Engineer: The starting design is a nanobody against the Hfx-Cass5 domain-containing integron cassette protein from Shewanella.

Target: MEVIERVEILENNQLIVVLASGGDPSYQYIYREAAEVNWDNNLKAFKSPPPREWSHSDWFHHIIKVAKNCSINLSLNNETTWVNIPNNVKEQMLVCKNT

Starting design: EVKLVESGGGLVQPGGSLRLSCAASGSSFIFFKMGWYRQTPGKQRDLVADINLFGVTNYGDSVKGRFTISRDNTKNTVYLQMNSLKPEDTAVYYCYGYDPPRRRYWGQGTQVTVSS

A model of the two together, with the target as the first chain:
């Protein structure tokens, strides 16, 4: 289980999902280059592209689903910080229909 | 690759209902944002509804409150329940799937006709 430390929309409109553990170097291989998300080892975070057709919440959900498919359960808790995330976007991100 | 097959179209009277289905082949359905577009002759395809991989939905303004999109990841299928149909809903309805990096998949379309 990997605890999410911070969810943030950067000034360049990219979404980052920062892991409390600092993650693992192997996380760079969870996404193939064609998927547009990468693991940023300096930020210790999964980083999305800026939205075009997909919203920030769509990218957040994609990151969670892809990690889970690699047996990595990303989890939110009461200590997760939310930086530059509008309330309506946060509400969408908190939708928990992941199976 | 992924193939999308629509079903459930047909002729219906105004005020009636139809349920469209779209079955996806392939193992990556659970990662797709899925949706429905519709097109009348000579016009661009219009978004009807879409649903992300966690079930967050979005609807075109003309169908809100009347149409409901849903998905069943165990059956690799997305549904469009269409209620209170109007003649203006007459169109070819296309199932649509999207995965990064912007690979788009389209079904062949199913005709929906709303008339007396």
């Amino acid at each position: 289980m990997e605890v999410i430390e911070r969810v943030e929309i950067l000034e360049n409109n990219q979404l980052i999902v920062v892991l409390a553990s600092g993650g693992d170097p192997s996380y760079q291989y969870i996404y193939r280059e064609a998927a547009e998300v990468n693991w940023d080892n300096n930020l210790k975070a999964f980083k999305s592209p800026p939205p075009r057709e997909w919203s920030h919440s769509d990218w957040f959900h994609h990151i969670i689903k892809v990690a889970k498919n690699c047996s990595i359960n990303l989890s939110l808790n009461n200590e997760t910080t939310w930086v530059n995330i509008p309330n309506n976007v946060k509400e969408q991100m908190l939708v928990c229909k992941n199976t | 690759e992924v193939k999308l097959v629509e079903s459930g179209g047909g002729l219906v009277q105004p005020g009636g209902s139809l349920r469209l289905s779209c079955a996806a082949s392939g193992s990556s359905f659970i990662f797709f944002k899925m949706g429905w577009y519709r097109q009348t002759p000579g016009k661009q395809r219009d978004l009807v509804a879409d649903i992300n991989l966690f079930g967050v939905t979005n609807y075109g303004d003309s169908v809100k409150g009347r149409f409901t999109i849903s998905r069943d990841n165990t059956k690799n299928t997305v549904y469009l329940q269409m209620n209170s149909l109007k003649p203006e809903d007459t169109a070819v309805y296309y199932c649509y799937g999207y995965d990064p990096p912007r690979r788009r998949y389209w079904g062949q379309g199913t005709q929906v006709t709303v008339s007396s």

How does it sit?

Analyst: Structures and outcomes here are computed, so better or worse never means a measured affinity. Numbering is sequential along each chain, with no antibody scheme. The binder's CDR1 and CDR2 lie against a target helix carrying D58, H61, H62 and K65. CDR3 reaches the target's loops, covering W54 and forming salt bridges with E36 and E53.

Engineer: With this as the baseline, does the pair F31W and G55N weaken or strengthen binding?

Analyst: It weakens predicted binding. Binder F31, in CDR1, rests against target K65, V66 and N69, while G55 in CDR2 has no stable contact. The candidate has no reliable pose. Tryptophan may be too bulky, or the loop may need glycine's flexibility.

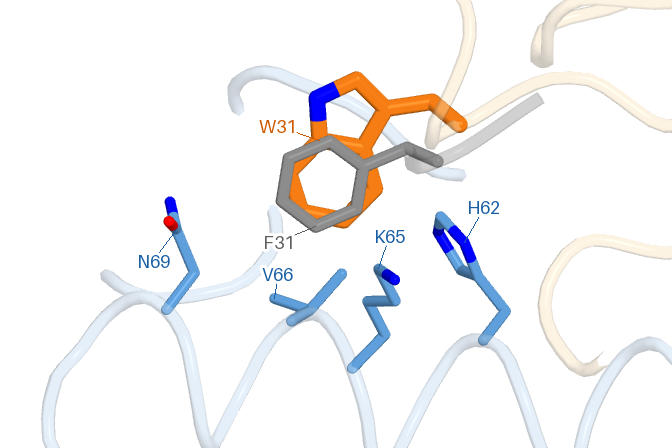
F31W beside target K65, V66 and N69, with the old side chain gray, the new one orange and target residues blue. Dashes in these pictures mark polar contacts in a single prediction; the text goes by what most predictions agree on, which may be fewer bonds.

Engineer: Would K33H with F54W compromise the binder's hold?

Analyst: Yes, the modelled hold loosens. Binder K33 forms a salt bridge with target D58, and binder F54 lies against target H61, I64, K65 and N98. The candidate cannot be placed with confidence. Histidine is shorter than lysine and mostly neutral, and tryptophan needs more room than phenylalanine, so either could be responsible.

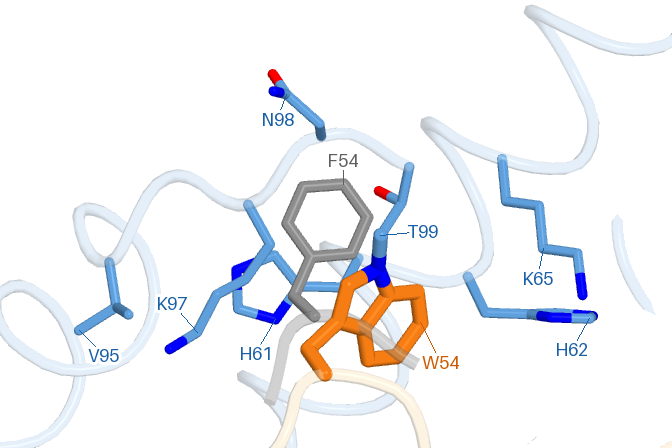
F54W near target H61, K65 and N98.

Engineer: Do G55P and Y98A sacrifice binding strength?

Analyst: Yes, predicted strength drops. Binder Y98, in CDR3, leans on target W54, and the candidate's pose is uncertain. Alanine removes that aromatic surface while proline restricts the CDR2 backbone, and their effects cannot be separated.

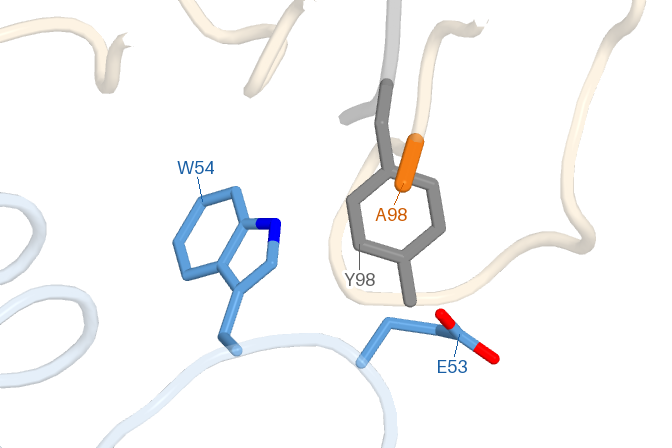
Y98A near target E53 and W54.

Engineer: Would N52Y be a step backward?

Analyst: Yes, binding is expected to worsen. Binder N52, in CDR2, hydrogen bonds to target D58 and H61, whereas tyrosine yields no dependable pose. Its large ring probably cannot fit where the small amide sits.

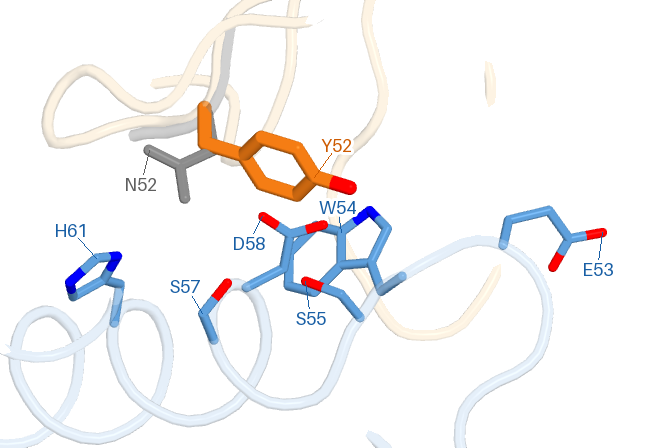
N52Y laid onto the baseline pose, near target D58 and H61.

Engineer: Do F29D and V56L weaken or strengthen binding?

Analyst: They strengthen it in the prediction, and this candidate becomes the baseline. Binder position 29 has no lasting contact before or after. At 56, valine touches target Q92 and V95, while the longer leucine meets S57, H61 and Q92. The pose shifts too. Binder F32 gains target W54, D58 and H61, binder F31 and F54 leave target K65, and binder K33 packs less against target D58 but keeps the salt bridge. Leucine's reach plausibly helps, though neither substitution is isolated.

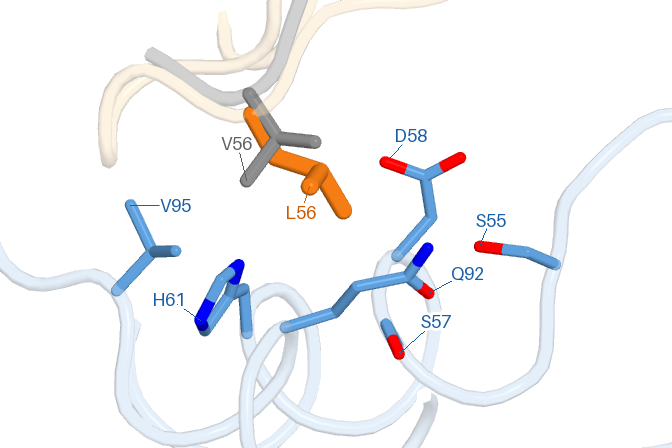
V56L among target S57, H61, Q92 and V95.

Engineer: Are F54A and R104I likely to compromise the hold?

Analyst: Yes, severely, by the prediction. Binder F54 now covers target H61 and I64, and R104 in CDR3 pairs with target E53. No convincing pose emerges once both the ring and the charge are gone, and either loss could matter.

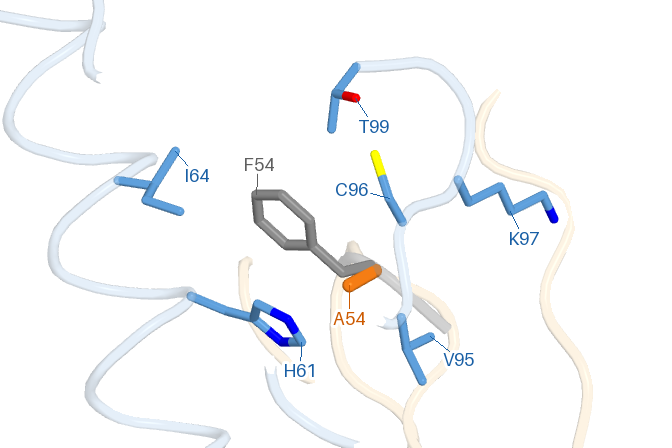
F54A laid onto the baseline pose, near target H61 and I64.

Engineer: Is strength sacrificed with K33I and L53E?

Analyst: Yes, the computed loss is large. Binder K33 touches target W54 and bridges to D58, and binder L53 rests against target K65. Isoleucine cannot form that salt bridge. Glutamate might seem a match for K65, but leucine probably uses the lysine's hydrocarbon stem, and the candidate has no trustworthy pose.

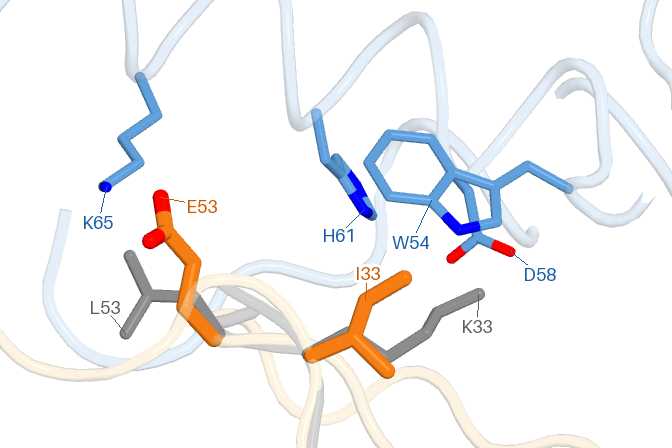
L53E and K33I laid onto the baseline pose, near target W54, D58 and K65.

Engineer: Would D99L set the binder back?

Analyst: Yes, a long way in the prediction. Binder D99 has no consistent target contact, yet leucine leaves the pose unresolved. Contacts do not explain this, though the aspartate may help shape CDR3.

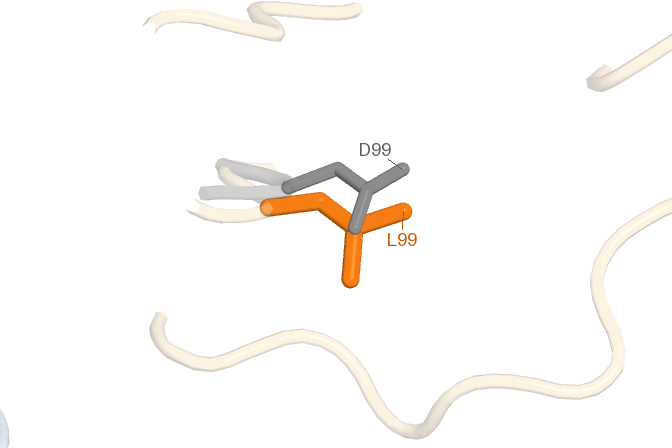
D99L laid onto the baseline pose, with no target residue close enough to draw.

Engineer: Do F54V and L56V make binding weaker or stronger?

Analyst: Much weaker, as modelled. Binder F54 and L56 both touch target H61, with I64, S57 and Q92 as further partners. With two valines, the placement is unreliable. The starting design accommodates V56 alongside F54, so losing the ring is a suspect, but shortening both may simply leave too little contact.

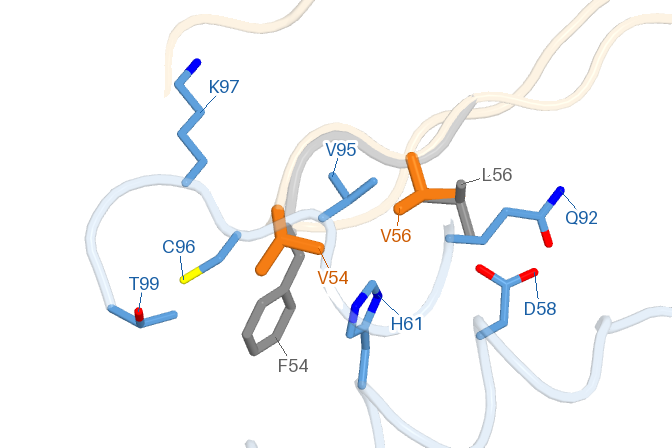
F54V and L56V laid onto the baseline pose, near target H61, Q92 and V95.

Engineer: Would P101S with R104E compromise the hold?

Analyst: Yes, the expected hold is far poorer. Binder P101 touches target A35, and binder R104 bridges to target E53. The candidate finds no clear pose. Serine loosens the backbone and glutamate would face a like charge, so both are plausible causes.

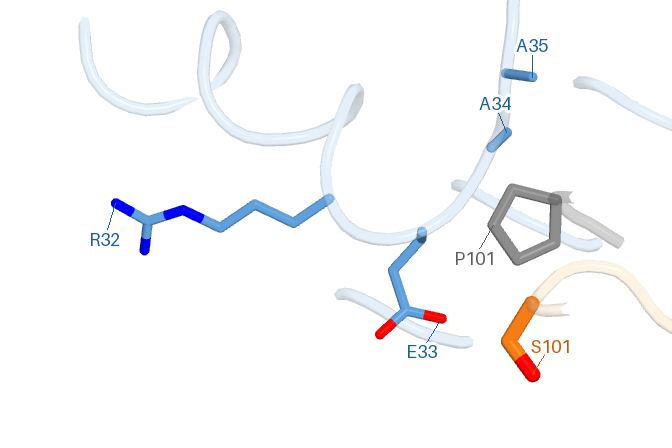
P101S laid onto the baseline pose, near target A34 and A35.

Engineer: Does L56T alone cost binding strength?

Analyst: Yes, a great deal of predicted strength. Leucine's contacts with target S57, H61 and Q92 give way to an uncertain pose. Threonine is shorter and more polar, which suggests this spot favors hydrophobic reach.

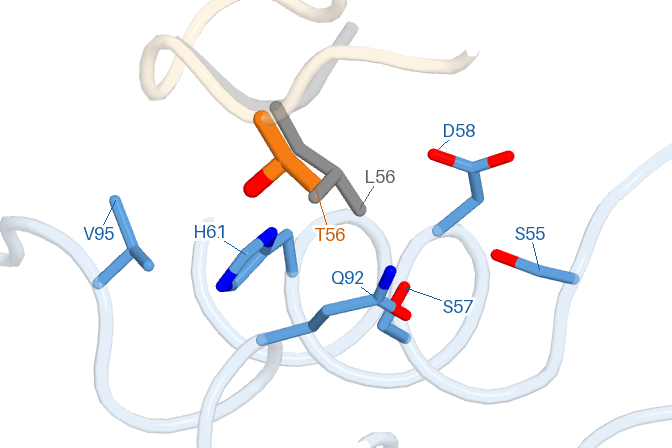
L56T near target S57, H61 and Q92.

Engineer: Would I30D with T57E be a step backward?

Analyst: No, a predicted step forward, and both join the baseline. Binder position 30 only grazes target K65 before and after, and binder position 57 has no stable partner with either residue. Binder P101 also loses target A35. The contacts do not account for the gain, although added negative charge might suit the target's K65 and K97.

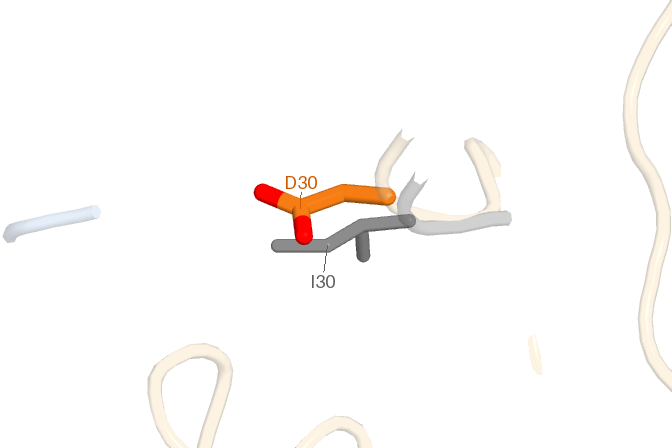
I30D, with no target residue close enough to draw.

Engineer: Does N52D weaken or strengthen binding?

Analyst: It sharply weakens computed binding. Asparagine hydrogen bonds to target D58 and H61, while aspartate gives no credible pose. The size is nearly unchanged, so the likely trouble is losing a hydrogen bond donor and putting a negative charge beside D58.

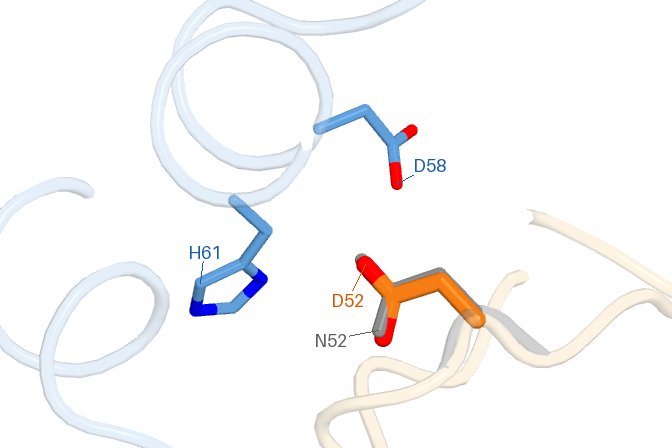
N52D laid onto the baseline pose, near target D58 and H61.

Engineer: Would P100T compromise the hold?

Analyst: Unlikely; the modelled hold tightens greatly, and the baseline takes this substitution. Binder P100, in CDR3, only brushes target H62, whereas threonine settles against target A34. Binder K33, L56 and P101 gain packing with target D58, V95 and A35, respectively. Meanwhile binder F32 leaves target K65, and binder K33 leaves target W54. Replacing the rigid proline may let the loop seat better.

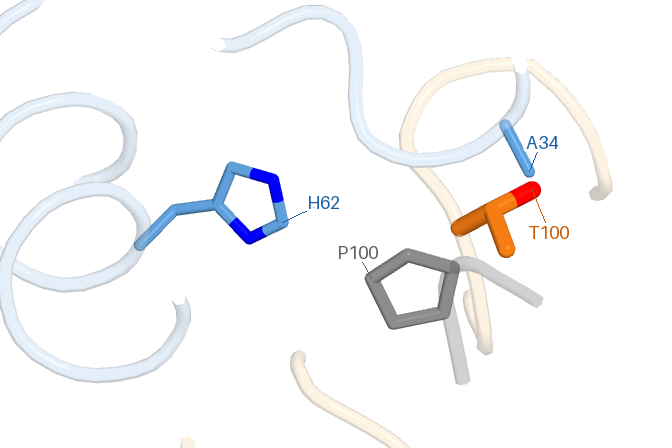
P100T near target A34 and H62.

Engineer: Do L56Q and T100V sacrifice strength?

Analyst: Yes, predicted strength falls steeply. Binder L56 touches target S57, H61, Q92 and V95, but glutamine keeps only Q92. Binder V100 still meets target A34. That points toward the polar residue at 56, though losing threonine's hydroxyl could contribute.

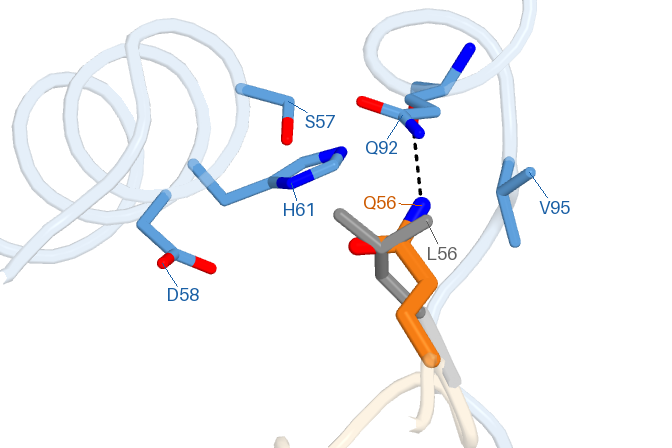
L56Q near target S57, H61, Q92 and V95.

Engineer: Would K33R be a step backward?

Analyst: Yes, a large one in the prediction. Arginine keeps the salt bridge to target D58 but loses lysine's packing against it. Charge alone seems insufficient, and the broader arginine tip may fit poorly.

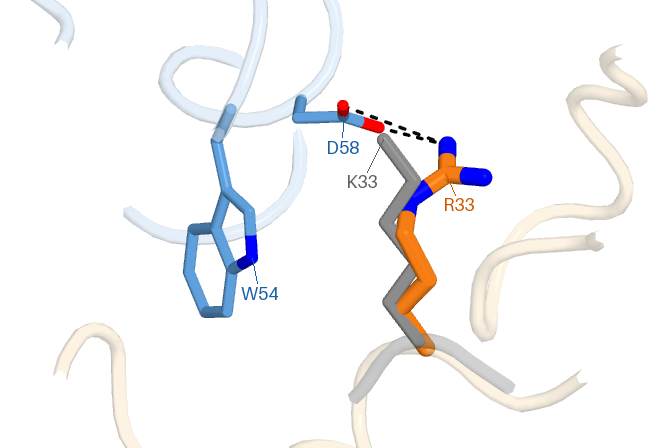
K33R near target W54 and D58.

Engineer: Which design is best overall?

Analyst: The one carrying F29D, I30D, V56L, T57E and P100T. It is predicted to bind far better than the start, with a confidently modelled interface.

Final design: EVKLVESGGGLVQPGGSLRLSCAASGSSDDFFKMGWYRQTPGKQRDLVADINLFGLENYGDSVKGRFTISRDNTKNTVYLQMNSLKPEDTAVYYCYGYDTPRRRYWGQGTQVTVSS

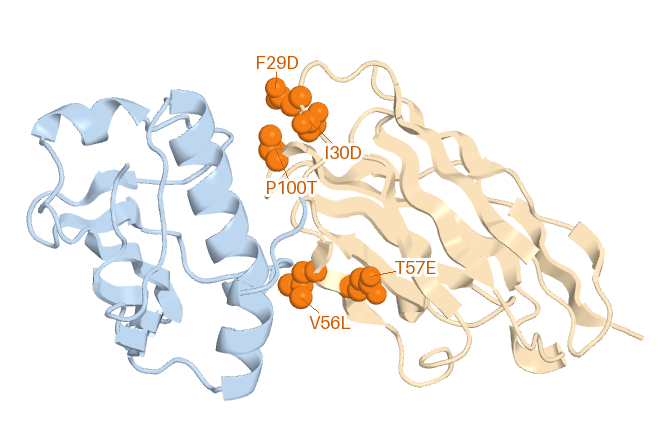
The final complex, with the target pale blue, the binder pale orange and side chains that differ from the start as orange spheres.

Engineer: What does this target want from a binder?

Analyst: Around the target's D58 and H61, the predictions favor lysine at binder position 33 and a small, neutral hydrogen bond donor, asparagine, at 52. Binder F32, L53, F54 and L56 supply aromatic and hydrophobic cover along that helix and toward target Q92 and V95. In the final model, binder F54 also makes a backbone hydrogen bond to target K97, and binder E57 forms a salt bridge with that lysine.

On the target's loops, the predictions favor threonine over proline at binder position 100, against target A34. The best design also keeps binder Y98 and P101 against target W54, and binder R102 and R104 paired with target E36 and E53, though none of these is varied alone.

The predictions argue against bulk or negative charge at binder position 52, polar residues at 56, arginine at 33 and leucine at 99. Replacing binder F54 or R104 also looks risky, though that evidence comes only from paired substitutions.